# Mutations in a minibinder against a Methanobacterium STAS/SEC14 domain-containing protein

The target was a STAS/SEC14 domain-containing protein from Methanobacterium.

Target sequence: MIEKMSESEGKILGFKAVGTVTKADYKVLVPEVQTLIEKEGSIFMLLDLRQFKWEDIGAWMADMNFGRTYRDKIDKMAIVGDKTWEKWITILADPFYSKEARFFYSEDIDSAWKWLKE

Starting binder sequence: SIAERINNRANQAVMDLAFLVMMKVIKFVKDNDLAKEDEDELPAIIKKVVKLVKQIIKTKSIKRAKKLRKQLRKTLRKLKRTAKRVRKKLQ

The two are predicted to dock like this:
């Protein structure tokens, strides 16, 4: 499940991943991203992985289509989590989802929002 | 041009393969809660995959793109072999 975060404002769009991310979640995510990009030209994103379990294999095509479509319009992506494999998600995110991705521990989430506002 | 369209499709195909391979390796790391020692070898190869993907995205040269696709496929084979070797050590 993907939920839009209340900290989202201006060009900054935050999402929280909870449990398993499915193909249906991209039907929620993509319109939000598309609408903001149409308004702002390019955007910044935060992805909160603290409650994320994994992405269903049925969603991987939508994931790849998302990256191909929006990578050049997402200037910064902050990835928030605590686990080693979530840092590896950041390494993946850097070339496939955005121009630049950075990992932040949960305790540093305020720094993640600050980096996106710079 | 026909050549540019063929090149763009080839670039996308190898980048799709890179994405799929990386997702499988990250799931393996997640499922096995891998130790830091095992991470040192895998992270280095993954960083090379990322560098090659970024170079493919940036290049306008079809000739350079062909070379980069070859290097990326070779690096992905190494990544799969390394992940398989790490998996055997855990058994």
């Amino acid at each position: 499940m993907i939920e839009k975060m209340s900290e989202s404002e201006g060009k900054i769009l935050g999402f929280k991943a909870v449990g398993t991310v499915t193909k249906a979640d991209y039907k929620v995510l993509v319109p939000e991203v598309q609408t903001l990009i149409e308004k702002e030209g390019s955007i910044f994103m935060l992805l909160d992985l603290r409650q994320f379990k994994w992405e269903d294999i049925g969603a991987w095509m939508a994931d790849m289509n998302f990256g191909r479509t929006y990578r050049d319009k997402i200037d910064k992506m902050a990835i928030v989590g605590d686990k080693t494999w979530e840092k590896w998600i950041t390494i993946l995110a850097d070339p496939f989802y955005s121009k630049e991705a950075r990992f932040f521990y949960s305790e540093d989430i305020d720094s993640a929002w600050k980096w996106l506002k710079e | 041009s026909i050549a540019e369209r063929i090149n763009n499709r080839a670039n996308q195909a190898v980048m799709d393969l890179a994405f799929l391979v990386m997702m499988k390796v990250i799931k393996f790391v997640k499922d096995n809660d891998l130790a830091k020692e095992d991470e040192d070898e895998l992270p280095a190869i993954i960083k090379k995959v990322v560098k090659l993907v970024k170079q493919i995205i940036k290049t306008k040269s079809i000739k350079r793109a062909k070379k980069l696709r070859k290097q990326l496929r070779k690096t992905l084979r190494k990544l799969k072999r390394t992940a398989k070797r790490v998996r055997k050590k855990l058994q």

All structures and binding outcomes described here were predicted by computation, and none was measured in an experiment.

## Round 1: E to L at position 39

Mutating E to L at position 39, in the binder's second helix, was expected to leave affinity about the same. Both side chains rested against target W88, and the more hydrophobic leucine apparently added little there. The starting design was retained.

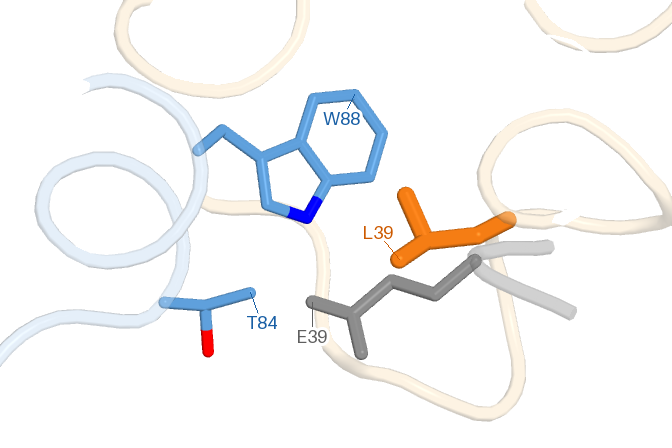
E to L at position 39 with target T84 and W88, showing the old side chain in gray, the new one in orange and target residues in blue. Only one of the repeated predictions is pictured each time, with dashes for its possible hydrogen bonds; the discussion ignores those that don't recur across predictions.

## Round 2: P to E at position 43

The change from P to E at position 43, also in the second helix, was expected to enhance affinity greatly. Glutamate lay against target W88 as proline had, while binder K47 gained contact with target I91. Proline lacks the backbone hydrogen that bonds one helical turn to the next, so its removal may have let the helix sit better on the target. This variant became the best design so far.

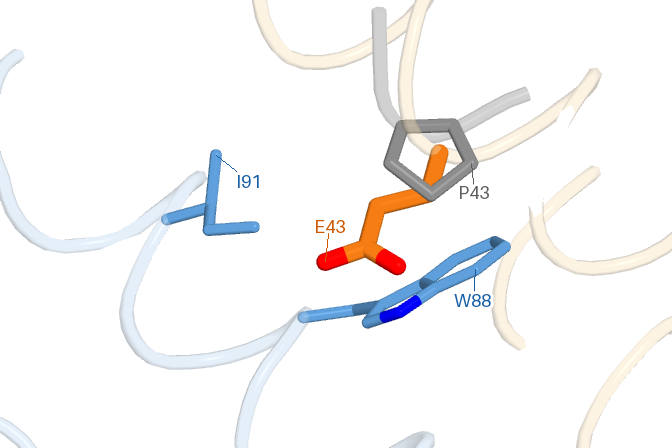
P to E at position 43 with target W88 and I91.

## Round 3: V to L at position 53

Changing V to L at position 53, further along the second helix, was expected to hurt binding relative to the best design so far. Leucine kept valine's contacts with target P95 and F96, but binder F19 lost target Y97 and met target W60. The longer side chain may have crowded this patch and disturbed the packing nearby. Valine was kept.

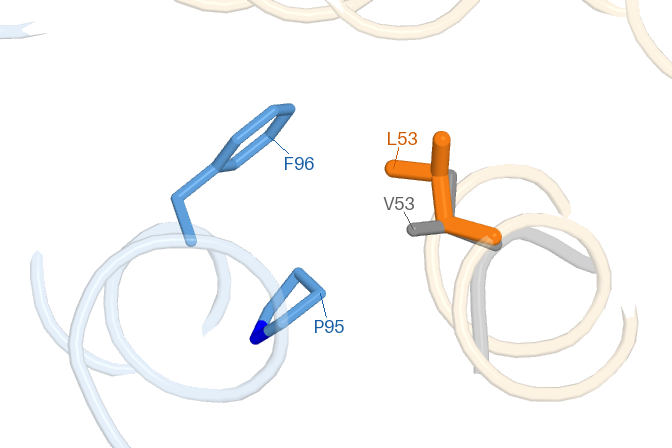
V to L at position 53 with target P95 and F96.

## Round 4: I to K at position 26

In the first helix, I to K at position 26 was expected to reduce affinity sharply. Isoleucine had nestled among target W54, W85, W88, I89 and L92, whereas lysine no longer reached W54 or W85. Binder F19 and M23 also lost target L92, and M23 lost target W54. Burying a charge in this hydrophobic pocket was probably costly and appeared to loosen neighbouring contacts. The mutation was discarded.

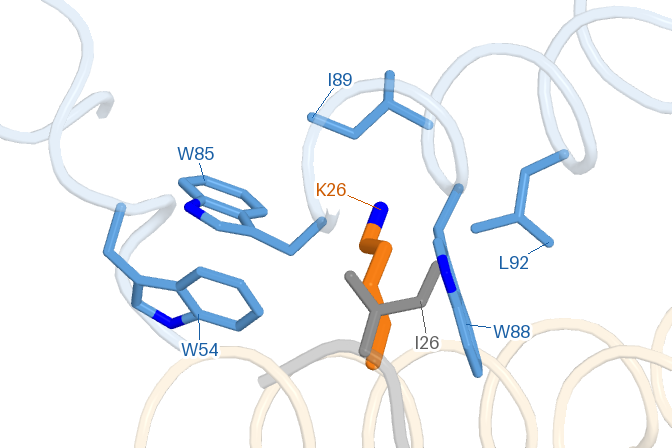
I to K at position 26 with target W54, W85, W88, I89 and L92.

## Round 5: K to R at position 30

One turn further along, K to R at position 30 was expected neither to help nor to hurt. Arginine preserved lysine's packing against target W54 and W85 and added a hydrogen bond to the backbone of target K53. Such a bond competes with water, which may explain why it brought no clear benefit. Lysine stayed.

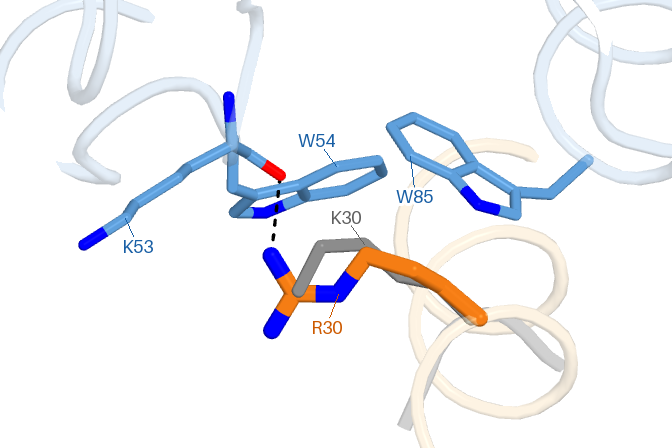
K to R at position 30 with target K53, W54 and W85.

## Round 6: E to R at position 39

Little change in affinity was expected from E to R at position 39. Glutamate had leaned on target W88, while arginine only grazed target T84 and W88. Tolerance of both a reversed charge and a looser contact suggested that this side chain contributed little. The mutation was not carried forward.

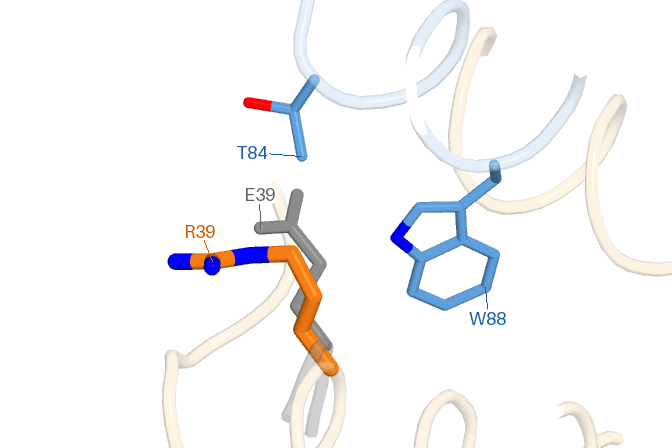
E to R at position 39 with target T84 and W88.

## Round 7: I to A at position 26

The mutation of I to A at position 26 was expected to hurt binding severely. Alanine made only faint contact with target W54 and W88 and fell short of W85, I89 and L92. Binder F19 also lost target L92 and Y97, and binder K47 lost target I91. Since alanine introduced no charge, the result suggested that the pocket needed to be filled with enough hydrophobic bulk. Isoleucine was retained.

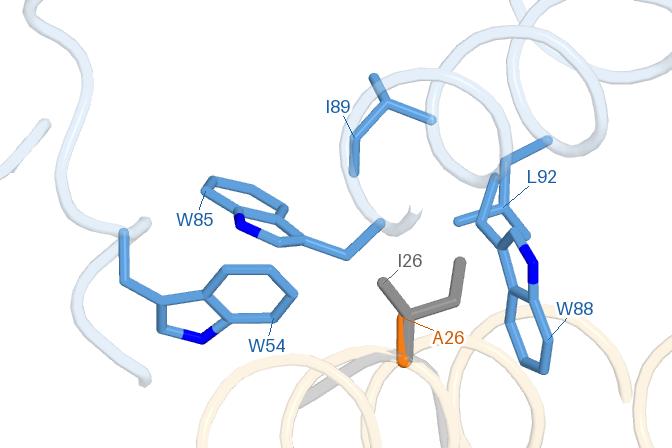
I to A at position 26 with target W54, W85, W88, I89 and L92.

## Round 8: F to W at position 19

Changing F to W at position 19, in the first helix, was expected to enhance affinity. Phenylalanine had sat against target D63, M64, L92, F96 and Y97. Tryptophan occupied the same site, extended to target W60 and formed a hydrogen bond with Y97, although binder L20 lost target M64. The larger ring and its NH group plausibly suited a broad aromatic site with a polar partner available. With E43 and W19, this became the best design so far.

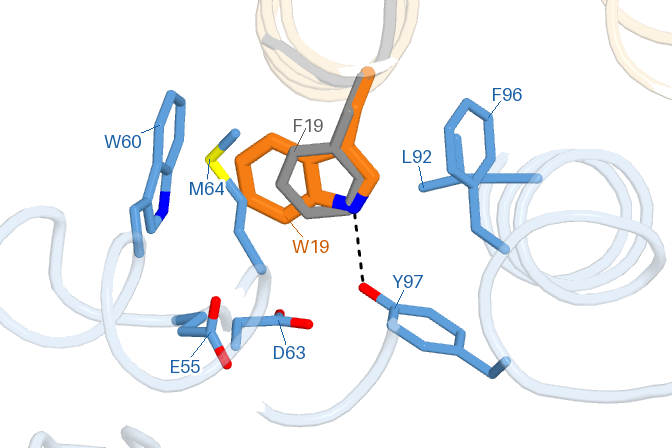
F to W at position 19 with target W60, D63, M64, L92, F96 and Y97.

## Round 9: E to R at position 39

On the design carrying W19, E to R at position 39 was expected to make no appreciable difference. Here glutamate and arginine alike merely brushed target T84 and W88, consistent with a position at the rim of the interface. Glutamate remained.

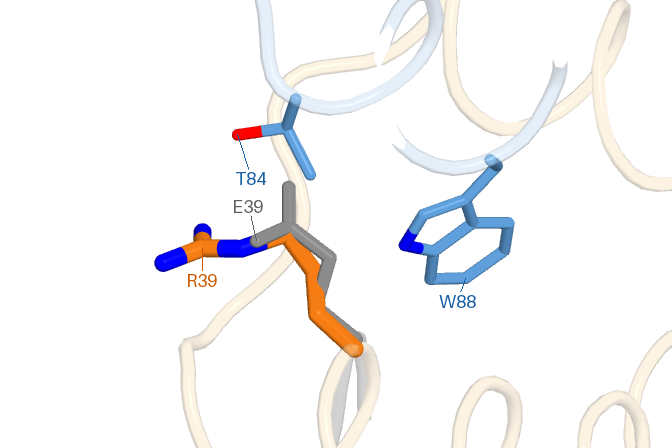
E to R at position 39 with target T84 and W88.

## Round 10: M to K at position 23 and K to T at position 80

Together, M to K at position 23 and K to T at position 80 were expected to leave affinity essentially unchanged. In the first helix, methionine had touched target W54, W60 and L92. Lysine kept the tryptophans, lost L92 and formed salt bridges with target E55 and D63. Position 80, in the third helix, had no lasting contact with the target before or after. Neither mutation was adopted.

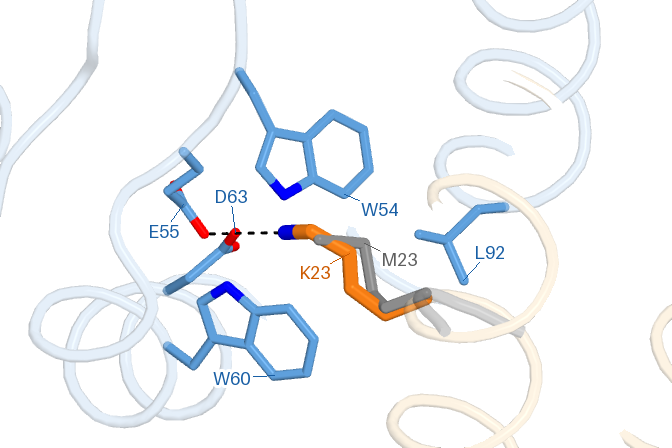
M to K at position 23 with target W54, E55, W60, D63 and L92.

## Round 11: M to K at position 23

Made alone, M to K at position 23 was expected to have a negligible effect on binding. Lysine again exchanged target L92 for salt bridges with E55 and D63 while staying against W54 and W60, and binder I46 picked up target I91. The charge pairs may only have repaid the lost packing and the cost of stripping water from lysine. Methionine was kept.

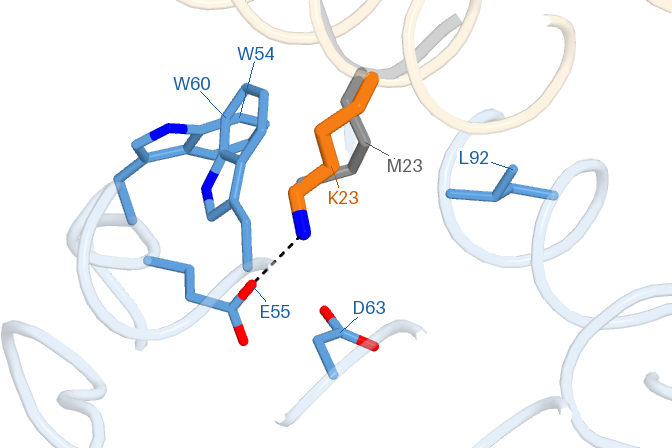
M to K at position 23 with target W54, E55, W60, D63 and L92.

## Round 12: M to I at position 23

Affinity was expected to hold steady with M to I at position 23. Isoleucine maintained contact with target W54 and W60 but not L92, and binder K30 gained a hydrogen bond to the backbone of target K53. Every residue tried here offered an aliphatic stretch to the tryptophans, which may have been all the position required. The best design so far was unchanged.

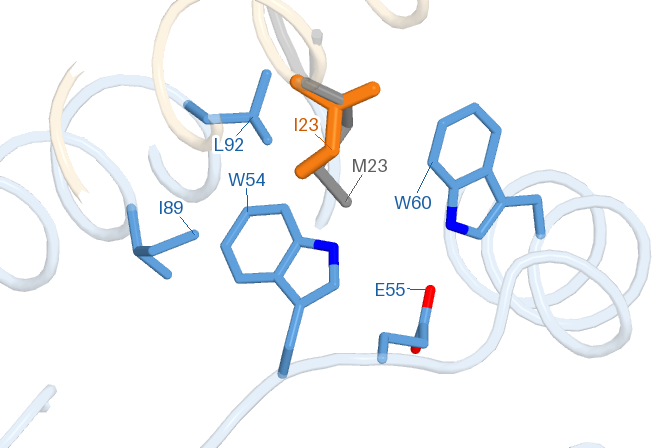
M to I at position 23 with target W54, E55, W60, I89 and L92.

## Round 13: K to L at position 27

The first-helix mutation of K to L at position 27 was expected to be roughly neutral. Leucine took over lysine's contact with target W54, and binder L20 regained target M64. Either carbon chain seemed adequate against the ring, with no evident need for a charge. Lysine was retained.

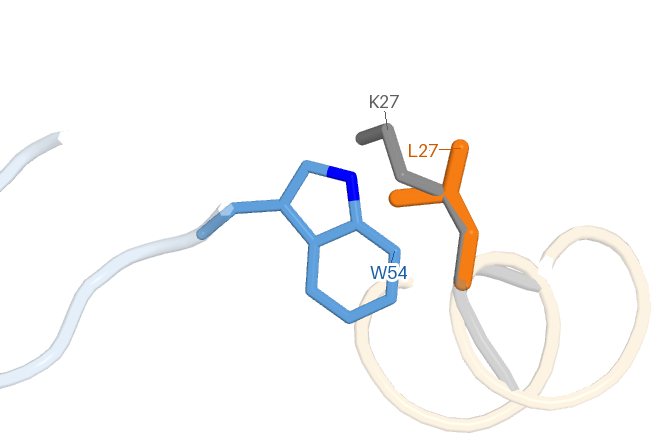
K to L at position 27 with target W54.

## Round 14: I to L at position 26 and I to V at position 57

Combining I to L at position 26 with I to V at position 57 was expected to reduce affinity greatly. Leucine still met target W54, W85 and W88 but missed I89 and L92. In the second helix, valine gave up isoleucine's contact with target P95 and only skimmed target R71. Binder W19 lost target L92 and binder K47 lost target I91, although binder L20 recovered target M64.

Leucine branches further from the backbone than isoleucine and may have fitted the pocket less well. That would agree with the earlier sensitivity of position 26, but the effects of the two mutations could not be separated. Both were dropped.

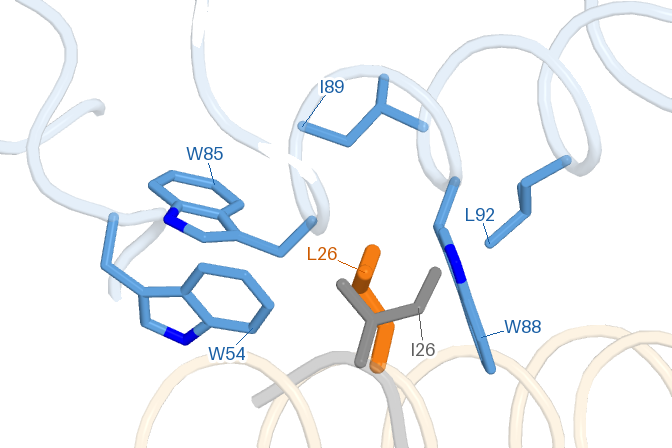
I to L at position 26 with target W54, W85, W88, I89 and L92.

## Round 15: L to I at position 20

No real shift in affinity was expected from L to I at position 20, in the first helix. Leucine had rested on target W60, whereas isoleucine rested on target M64, apparently an even trade of hydrophobic contacts. Leucine stayed.

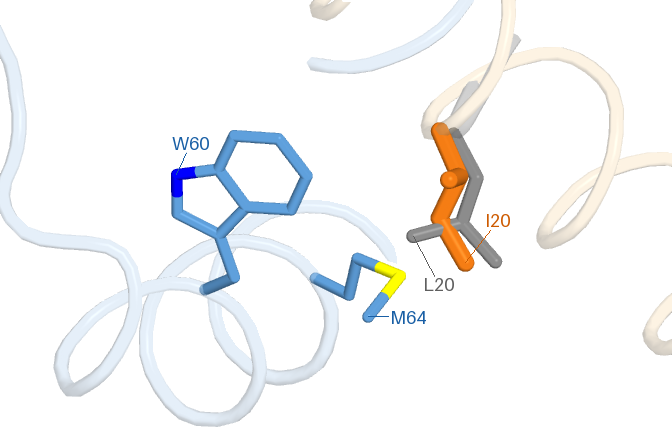
L to I at position 20 with target W60 and M64.

## Round 16: V to G at position 29 and I to L at position 46

The pairing of V to G at position 29 and I to L at position 46 was expected to help binding. In the first helix, valine had pressed against target W88, while glycine scarcely reached W85 and W88. In the second, leucine preserved isoleucine's contact with W88. Binder E43 gained a hydrogen bond to that tryptophan, and binder I57 lost target P95.

Reshaping the space around target W88 may have let its ring settle where glutamate could accept the hydrogen bond, although neither mutation was examined alone. Both were carried forward in the new best design so far.

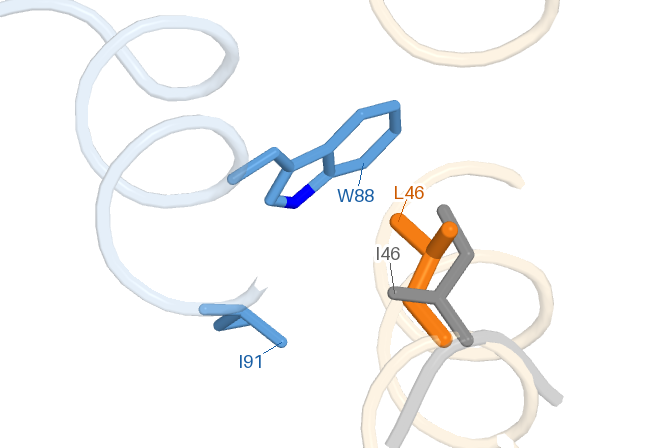
I to L at position 46 with target W88 and I91.

## Round 17: L to R at position 42

In the second helix, L to R at position 42 was expected to reduce affinity. Arginine contacted target W88 as leucine had, but binder I26 lost target W85, while binder K24 gained target W60. A long, charged side chain may have unsettled the hydrophobic packing around target W85 and W88. Leucine was kept.

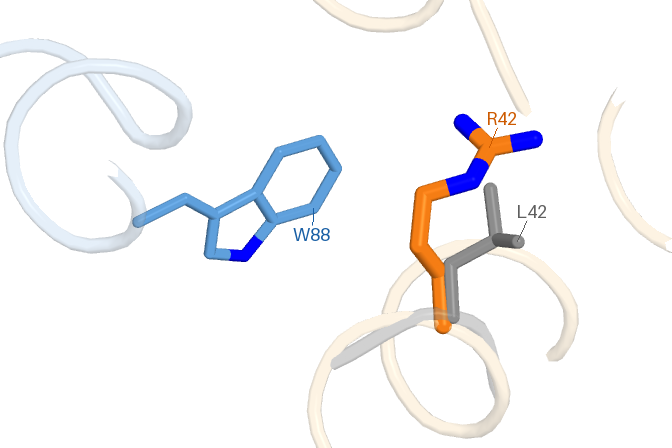
L to R at position 42 with target W88.

## The final design and the target's preferences

The best design overall came from round 16. It combined F to W at position 19, V to G at position 29, P to E at position 43 and I to L at position 46, which together were expected to enhance affinity greatly over the start.

Final binder sequence: SIAERINNRANQAVMDLAWLVMMKVIKFGKDNDLAKEDEDELEAILKKVVKLVKQIIKTKSIKRAKKLRKQLRKTLRKLKRTAKRVRKKLQ

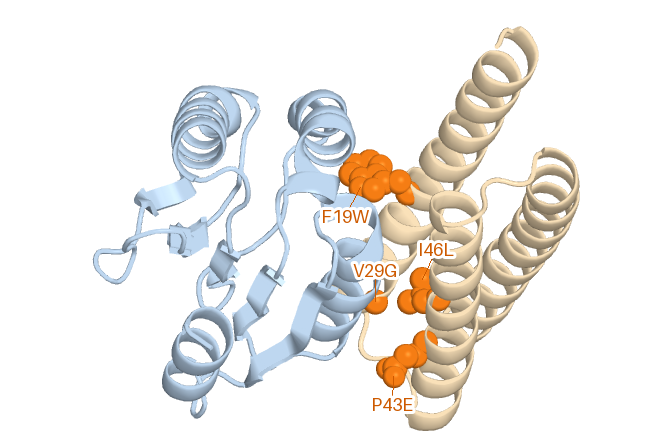
The whole final complex, with the target in pale blue, the binder in pale orange and side chains that differ from the start as orange spheres.

The predictions favored a binder that covered the target's aromatic, hydrophobic surface with two helices. On the first, position 26 did best with isoleucine, which filled the pocket formed by target W54, W85, W88, I89 and L92. Position 19 preferred tryptophan, which reached from target W60 to F96 and hydrogen-bonded to Y97. On the second helix, binder L42, E43 and L46 surrounded target W88, with leucine at 46 favored in combination with glycine at 29. Further along, the compact binder V53 suited target P95 and F96. Binder K47 and V50 met target I91 and binder K54 paired with target D94, although these positions were never varied.

The predictions disfavored a charged or very small residue at binder position 26, and possibly even leucine, as well as proline at 43, arginine at 42 and the larger leucine at 53. Positions 20, 23, 27, 30 and 39 tolerated the mutations tried, and added salt bridges or hydrogen bonds there brought no expected gain. Predicted affinity appeared to depend most on an uninterrupted second helix and on side chains shaped to fit the target's aromatic rings.